Nanobody substitutions against a possible N-acylneuraminate cytidylyltransferase

An arginine stood out at this site, on a helix near the N terminus of the target, a possible N-acylneuraminate cytidylyltransferase from Pasteurellaceae. Structures and outcomes alike were computed rather than measured, with each substitution judged from a predicted interface.

Target sequence: MLTDQDIFNRYQVKKAEFEKQADITLVGHSLFDMWSDISPEIQLRGKRVANLGISGVSARQYLDVIIKPQLINYLGKKVFIFLGVNDIVKEPEYSHAKVLDWICDIWQALVKISPESEFFLLEATPVNNIATTDNSSIMALNDYLRENCPERLTFIDTWQDFVGKDGKLDLTLCTDGLHFNRKGYEVLTRKLTQYL

Starting nanobody, numbered sequentially rather than by an antibody scheme: QLQLVESGGGLVQAGGSLRLSCTASGSTGPMGWFRQGPGKEREFVASISANGSSTYYVDSVKGRFTISRDNAKNTLYLQMNSLKSEDTAVYYCAAISLEDYWGPLHWGKGTRVTVSS

Here is the predicted structure of the unmutated complex.
């Protein structure tokens, strides 16, 4: 599991993306970060995207390593947050309420940087046969976040777009039962463009 | 496991130039150069995106250093011009592995650059 120093080192190697001015900003973990490996220049409805995802990061780590030290200087008018699932397995202090607190602290800091932006929190997506994480734990977190998100942080339901008939992540959309392939990112693109 | 090997370090007079290389044993994501001067902590120098389209430099090297990559050769470069004595350091290559995207950065063993006045 990545330490806070590991997260910071990854940020440093990604500084060019963190300094990019774009119409849309992605704040998250591997499901955002790895999108850039499939699509080196992500565009949503022709708009430029800054991908500030850091693979392996928890919401607590994003708050402590990236947000509190004020390492984000630019935000697009649309900001999508995709965090919380890694906290289930990484954070000793994990609870649904703690994840909400960490995400809300992140959101409040981002609002201070760009008060005119619209902010969205993505529902964590399902998994398929992942040893460290199960769908019941993910759904419990999703239910809590959906019910308790601040009004100005719009919750985006994603589960039904990614779940297969067996109740697990659709294997045609992923490489390993967790991380999206090209088809998975086409689904994500369609979902995010609904909010542009 | 991804291996990174730096080369191109050496002794150079102030105002001179050097080109560092870092060869990776396989494909990587974003890459960067760091350096550690005598008695100092390792510090970030420059980074480049996975496809090479975006770069970032610390202020102390802007206009003098150029980071680039050749993905067909799995090689990262740092062209260092107008070298100053404060550029004296061991230079380290770092990379995000595409096969171990969740692991720590991979680091080379470093190559020494000495800038003499």
């Amino acid at each position: 599991m990545l330490t806070d120093q590991d997260i910071f080192n990854r940020y440093q190697v990604k500084k060019a993306e963190f300094e990019k001015q774009a119409d849309i900003t992605l704040v998250g973990h591997s499901l955002f970060d790895m999108w850039s490996d499939i699509s080196p220049e992500i565009q949503l409805r022709g708009k430029r995207v800054a991908n500030l995802g850091i693979s392996g990061v928890s919401a607590r780590q994003y708050l402590d390593v990236i947000i509190k030290p004020q390492l984000i200087n630019y935000l697009g008018k649309k900001v999508f947050i995709f965090l919380g699932v890694n906290d289930i397995v990484k954070e000793p202090e994990y609870s649904h309420a703690k994840v909400l607190d960490w995400i809300c602290d992140i959101w409040q800091a981002l609002v201070k940087i760009s008060p005119e932006s619209e902010f969205f929190l993505l529902e964590a997506t399902p998994v398929n046969n992942i040893a460290t994480t199960d769908n019941s734990s993910i759904m419990a977190l999703n239910d809590y976040l959906r019910e308790n998100c601040p009004e100005r942080l719009t919750f985006i339901d994603t589960w039904q777009d990614f779940v297969g008939k067996d109740g697990k992540l659709d294997l045609t959309l992923c490489t390993d039962g967790l991380h999206f392939n090209r088809k998975g990112y086409e689904v994500l693109t369609r979902k995010l463009t609904q909010y542009l | 496991q991804l291996q990174l090997v730096e080369s191109g370090g050496g002794l150079v007079q102030a105002g001179g130039s050097l080109r560092l290389s870092c060869t990776a044993s396989g494909s990587t994501g974003p890459m960067g150069w760091f350096r550690q001067g005598p008695g100092k902590e390792r510090e970030f120098v420059a980074s480049i995106s996975a496809n090479g389209s975006s770069t970032y430099y610390v202020d102390s090297v802007k206009g003098r250093f150029t980071i680039s990559r050749d993905n067909a050769k799995n090689t990262l470069y740092l062209q260092m011009n107008s070298l100053k004595s404060e550029d004296t350091a061991v230079y380290y290559c770092a990379a995000i592995s595409l096969e171990d995207y969740w692991g720590p950065l991979h680091w080379g063993k470093g190559t020494r650059v000495t800038v003499s006045s």

That arginine, Arg10, hydrogen-bonded to the binder's backbone at Tyr101 and Gly103. One turn along the target helix, Val13 was surrounded by the binder's Pro30, Phe34, Ser47, Ile96 and Leu105. Each trial altered the incumbent, meaning the best binder design so far.

Trial 1 combined p.Gly32Leu with p.Pro104Asp and underperformed the starting design badly in silico. Gly32 had grazed target Val13, and Pro104 had rested on target Leu2 and Asp6. The variant could not be placed with confidence. Added bulk near Val13 or a carboxylate beside Asp6 could have been responsible.

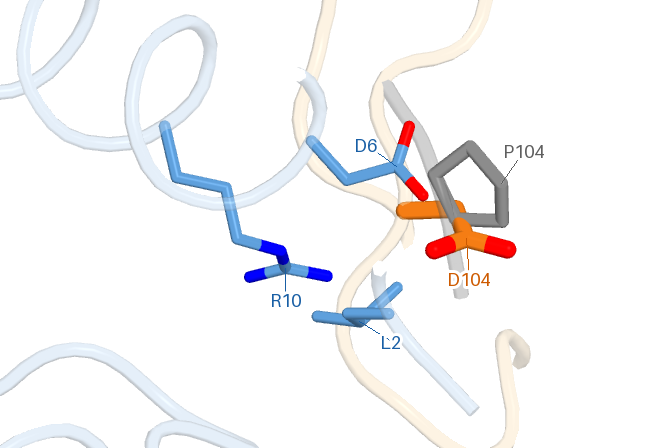
The p.Pro104Asp substitution laid onto the earlier pose near target Leu2, Asp6 and Arg10, with the old side chain gray, the new one orange and target residues blue. Each close-up shows one of several predicted models, with close polar atoms joined by dashes; the text counts only contacts that most of the models share.

In trial 2, p.Leu105Met alone made the modelled interaction much weaker. Methionine touched the same target residues as leucine: Asn9, Arg10 and Val13. Elsewhere, binder Tyr101 traded target Met34 for His179, Trp102 moved from target His179 to Asn86, and Phe44 lost target Lys15. The unbranched side chain may have shifted the neighbouring loop, but its own contacts did not explain the loss.

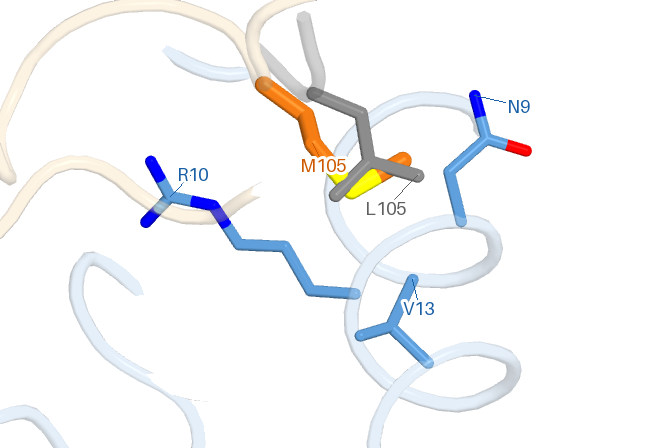
The p.Leu105Met substitution beside target Asn9, Arg10 and Val13.

Trial 3, with p.Ser47Tyr, p.Ile48Thr and p.Leu105Gly, was expected to give a far weaker binder. All three positions had bordered target Val13: Ser47 hydrogen-bonded to its backbone, Ile48 brushed it and Leu105 lay against it. No reliable pose emerged. Crowding by tyrosine and the loss of leucine's hydrophobic cover were both plausible causes.

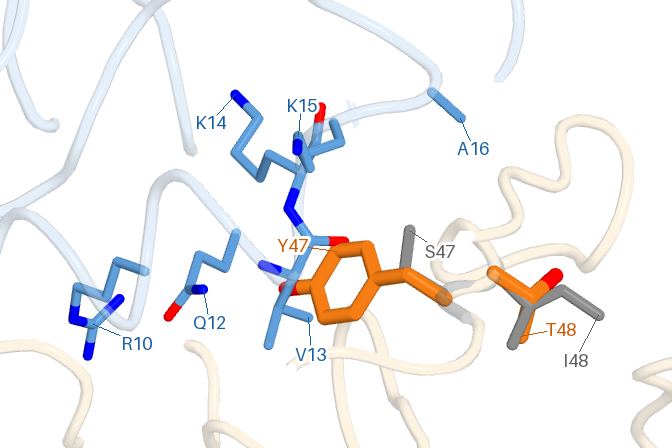
The p.Ser47Tyr and p.Ile48Thr substitutions laid onto the earlier pose, with target Arg10 and Gln12 through Ala16.

With p.Leu98Ile and p.Pro104Ser in trial 4, the modelled interaction weakened sharply. Ile98 kept leucine's contact with target Asp37, but Ser104 only skimmed target Leu2, Asp6 and Arg10, where proline had sat firmly against the first two. A new hydrogen bond from binder Ser53 to target Glu41 did not compensate. Proline's ring may have been bracing the loop, though its role was not isolated.

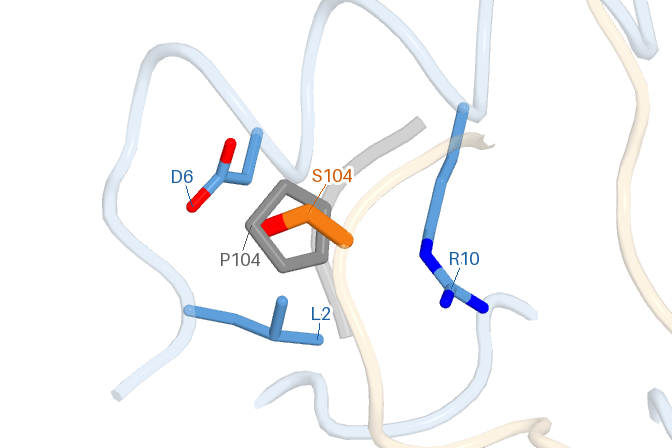
The p.Pro104Ser substitution near target Leu2, Asp6 and Arg10.

Trial 5 introduced p.Asn51Ser, p.Ile96Arg and p.Leu105Met, outperformed the starting design in silico and became the incumbent. Where Ile96 had touched target Val13, Arg96 lay along target Arg10, formed salt bridges with Asp33 and Asp37, and hydrogen-bonded to Ser55. Its length and charge apparently suited an acidic patch that isoleucine could not use. Binder Ser51 kept the contact with target Pro40 and added a hydrogen bond to Glu41, while Met105 retained leucine's partners. Since methionine alone had been harmful, it may simply have been carried along.

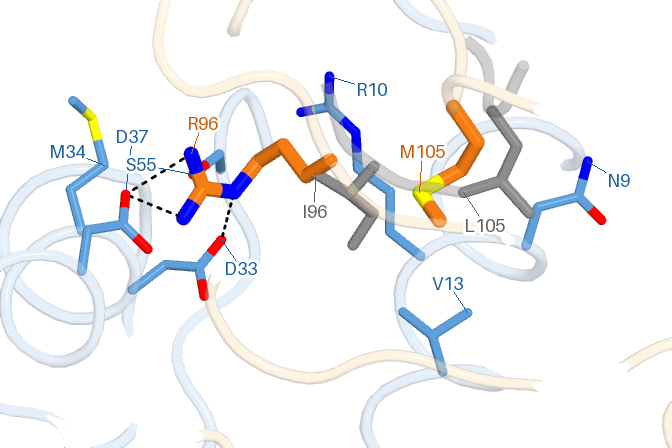
The p.Ile96Arg and p.Leu105Met substitutions among target Asn9, Arg10, Val13, Asp33, Met34, Asp37 and Ser55.

Trial 6 made the single reversion p.Arg96Ile, and the modelled interaction became much weaker. Isoleucine still touched target Arg10, but the salt bridges and the bond to target Ser55 vanished, as did the bond from binder Ser51 to target Glu41. This isolated Arg96 as an important contributor to the incumbent.

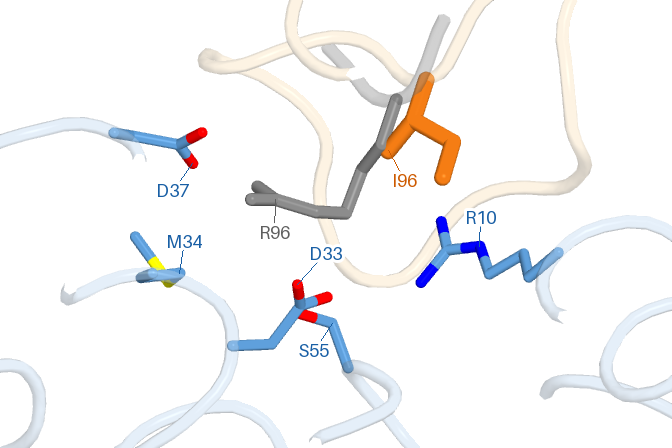
The p.Arg96Ile substitution with target Arg10, Asp33, Met34, Asp37 and Ser55.

Trial 7 joined p.Arg96Ile to p.Pro104Tyr and p.Met105Leu, and underperformed by a wide margin in silico. Position 96 again lost its polar partners. Tyr104 leaned on target Leu2, which proline had only brushed in the incumbent, and Leu105 held target Asn9 and Val13 but not Arg10. A new backbone hydrogen bond from binder Gly29 to target Asp37 did not rescue the design, and losing arginine was probably explanation enough.

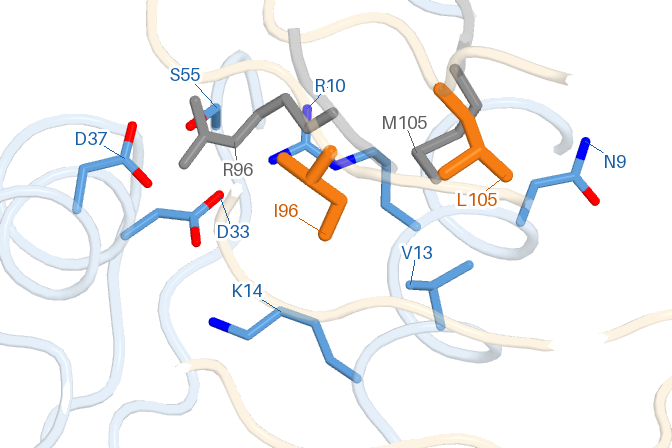
The p.Arg96Ile and p.Met105Leu substitutions with target residues including Arg10, Val13, Asp33 and Asp37.

In trial 8, p.Ser47Tyr, p.Ser54Asn and p.Thr55Tyr produced what was expected to be a much weaker binder. The original residues had gathered around target Ala16, with Ser47 hydrogen-bonded to its backbone. As with the earlier Tyr47 variant, the prediction settled on no dependable pose. This suggested little room against the helix, although tyrosine was never tried there alone.

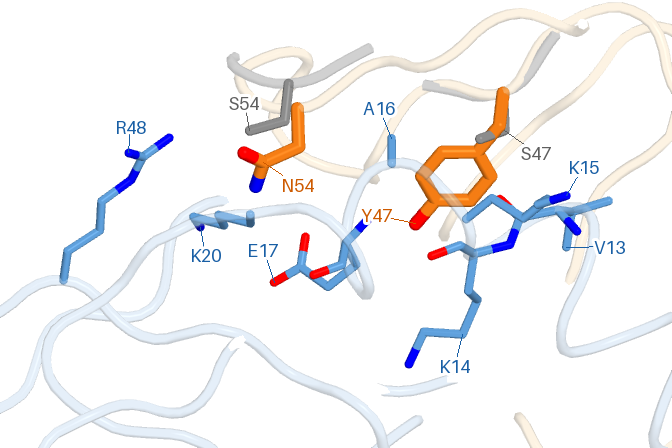
The p.Ser47Tyr and p.Ser54Asn substitutions laid onto the earlier pose, with target Val13 through Glu17, Lys20 and Arg48.

The modelled interaction under p.Leu98Ser, in trial 9, got stronger, and this variant became the incumbent. Leucine had pressed against target Asp37, whereas serine made only glancing contact with Asp37 and Met34. Binder Trp102 gained target Val89, and Tyr101 lost target Met34. The benefit may have come from removing a bulky hydrophobic group from beside a carboxylate, which prefers water or polar partners.

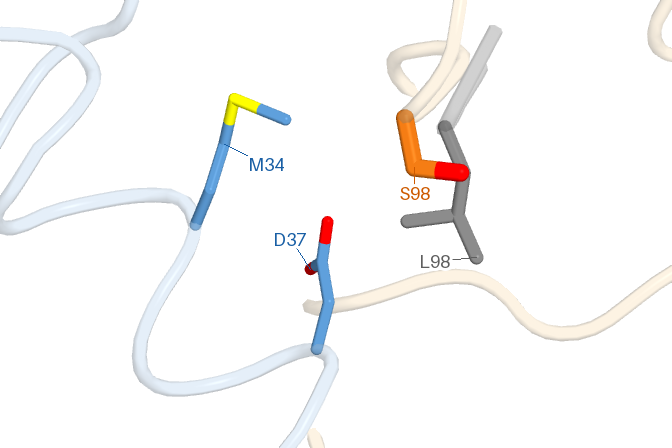
The p.Leu98Ser substitution beside target Met34 and Asp37.

Trial 10 paired p.Thr28Lys with p.Arg96Lys; the result was expected to be a stronger binder, and both were carried forward. Thr28 had lacked a steady partner, but Lys28 reached target Asp37. Lys96 lay against target Arg10, Met34 and Ser55 without arginine's salt bridges. Binder Ser98 closed in on Asp37, and Tyr101 gave up its backbone bond to Arg10 while gaining a hydrogen bond to target Thr175. Two positive charges near the acidic patch may have served better than one, but neither lysine could be credited separately.

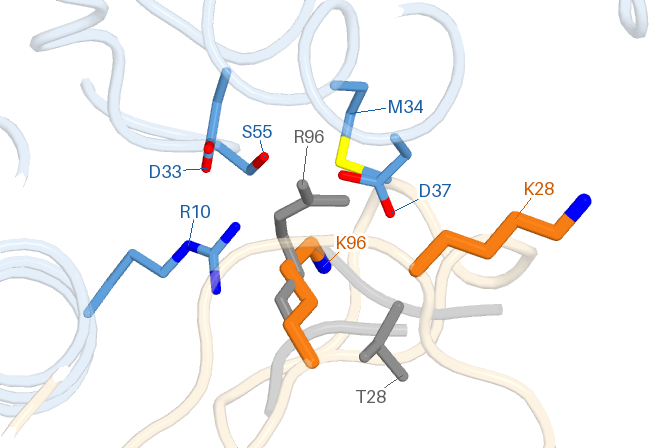
The p.Arg96Lys and p.Thr28Lys substitutions with target Arg10, Asp33, Met34, Asp37 and Ser55.

Trial 11, carrying p.Ser51Gly and p.Tyr56Ile, greatly underperformed the new incumbent in silico. Ser51 had engaged target Pro40 and Glu41, and the Tyr56 ring had covered target Lys15, Ala16 and Glu19. The binder now adopted another pose, with Gly51 making no steady contact and Ile56 against target Asp176. The substitutions had probably removed anchors for the earlier orientation.

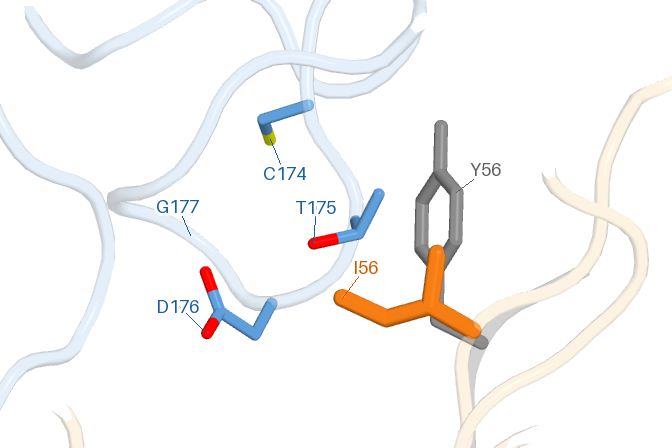
The p.Tyr56Ile substitution near target Cys174 through Gly177, with the old binder laid onto the new pose.

After p.Gly29Arg and p.Ser53Asp in trial 12, the modelled interaction was far weaker. Gly29 had lightly touched target Asp37, and Ser53 had hydrogen-bonded to target Glu41. The pose changed, and neither new residue found a lasting partner. Aspartate could have been repelled by Glu41, or arginine could have disturbed a loop conformation that needed glycine.

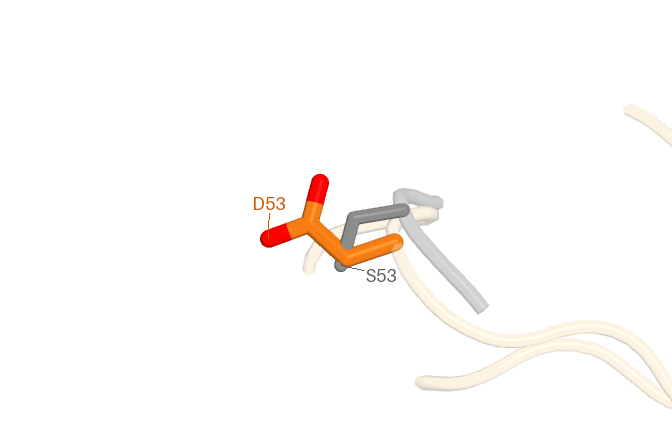
The p.Ser53Asp substitution, with the old binder laid onto the new pose and no target residue close enough to draw.

Trial 13 applied p.Lys96Pro and p.Trp102Ser, and a much weaker binder was expected. Proline only grazed target Arg10 and Val13, lacking lysine's reach to Met34 and Ser55. Ser102 lost tryptophan's contact with target His179 and scarcely met Leu2. The bond from binder Tyr101 to target Thr175 also disappeared, consistent with a loop that had lost support in two places.

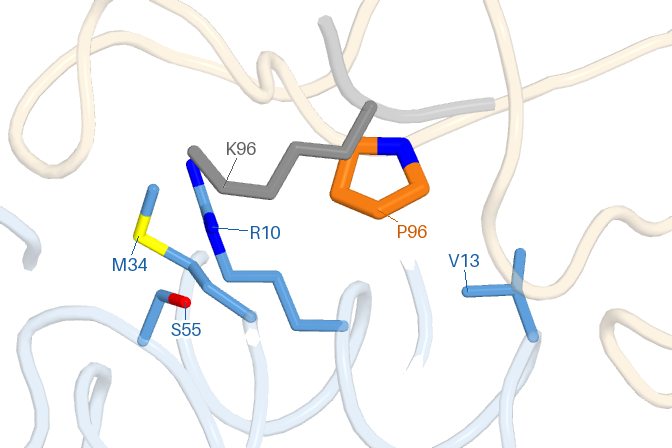
The p.Lys96Pro substitution with target Arg10, Val13, Met34 and Ser55.

In trial 14, the variant with p.Lys96Leu and p.Ser98Leu underperformed heavily in silico. Leu96 retained only target Arg10, while Leu98 exchanged serine's hydrogen bond to target Asp37 for contact with Met34. Binder Tyr101 let go of target Thr175 and Asp176. Together with trials 6 and 9, this suggested that aliphatic side chains were a poor match for this polar part of the site.

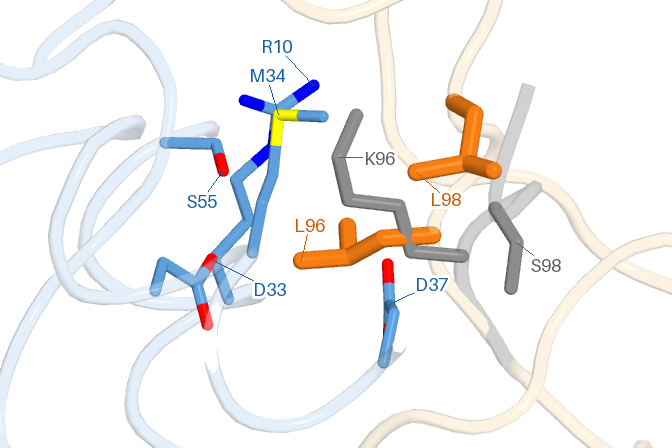
The p.Lys96Leu and p.Ser98Leu substitutions among target Arg10, Asp33, Met34, Asp37 and Ser55.

Trial 15 brought p.Gly29Ser and p.Met105Leu, which left the modelled interaction much weaker. Ser29 gained a hydrogen bond to target Arg10, and Leu105 kept methionine's partners. However, binder Lys28 lost target Asp37, Ser98 lost its bond to the same aspartate, and Lys96 slipped off target Ser55. Because leucine had been preferred in the starting design, replacing Gly29 was a reasonable suspect, though an unproven one.

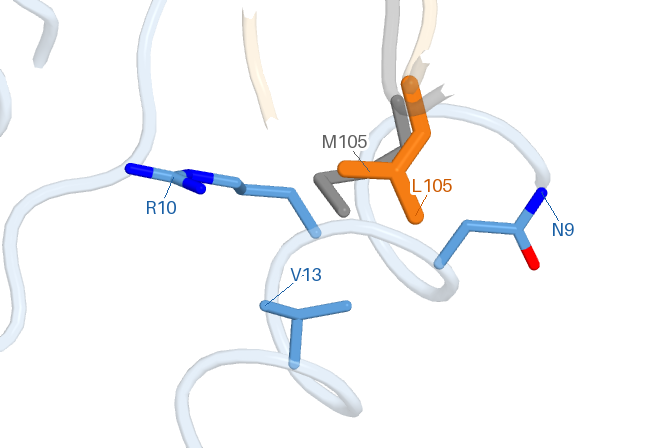
The p.Met105Leu substitution beside target Asn9, Arg10 and Val13.

Trial 16 tested p.Tyr56Trp alone, and it underperformed the incumbent severely in silico. Tryptophan lay against target Thr175 and Asp176 instead of tyrosine's Lys15, Ala16 and Glu19, and binder Ser47 lost target Val13. Isoleucine had ended up on the same target loop, so the helix appeared to favor tyrosine's particular shape and polarity over hydrophobic bulk.

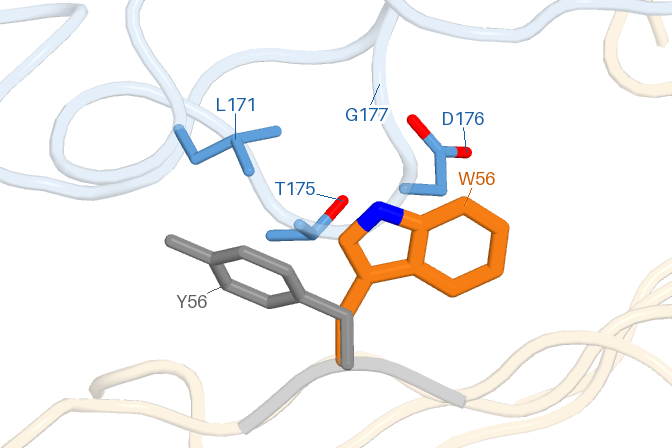
The p.Tyr56Trp substitution near target Leu171, Thr175, Asp176 and Gly177, with the old binder laid onto the new pose.

The best design overall came from trial 10 and was expected to be a far stronger binder than the start. It carried p.Thr28Lys, p.Asn51Ser, p.Ile96Lys, p.Leu98Ser and p.Leu105Met.

Final sequence: QLQLVESGGGLVQAGGSLRLSCTASGSKGPMGWFRQGPGKEREFVASISASGSSTYYVDSVKGRFTISRDNAKNTLYLQMNSLKSEDTAVYYCAAKSSEDYWGPMHWGKGTRVTVSS

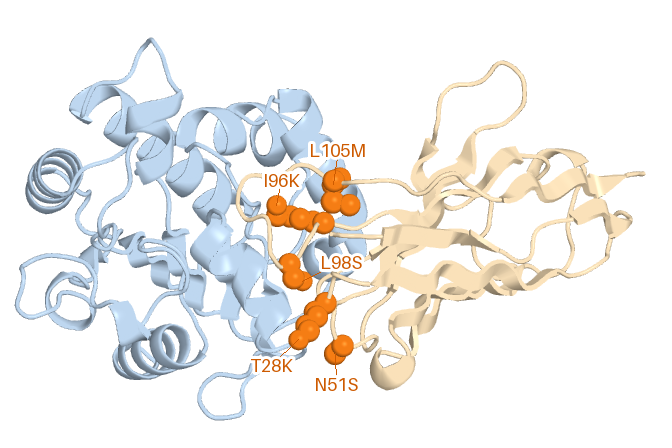
The whole final complex, with the target pale blue, the binder pale orange and the side chains that differ from the start as orange spheres.

The predictions favored a binder that fitted closely around the target's Arg10 and Val13 helix while presenting polar groups to Asp33, Asp37 and Glu41. The clearest preferences on the binder were a long, positively charged side chain at 96, a small polar one at 98 and tyrosine at 56. Lysine at 96 was tested only alongside Lys28. Position 105 covered the helix with a hydrophobic side chain, though the choice between leucine and methionine remained unsettled. Combined substitutions gave less direct support for serines at 47, 51 and 53, glycines at 29 and 32, Trp102 and Pro104, while Phe34, Phe44 and Tyr101 supplied aromatic contacts and were never varied. The predictions disfavored aliphatic residues at 96 and 98, replacement of Tyr56 and, more tentatively, bulk at 47 or binder carboxylates facing target Asp6 and Glu41.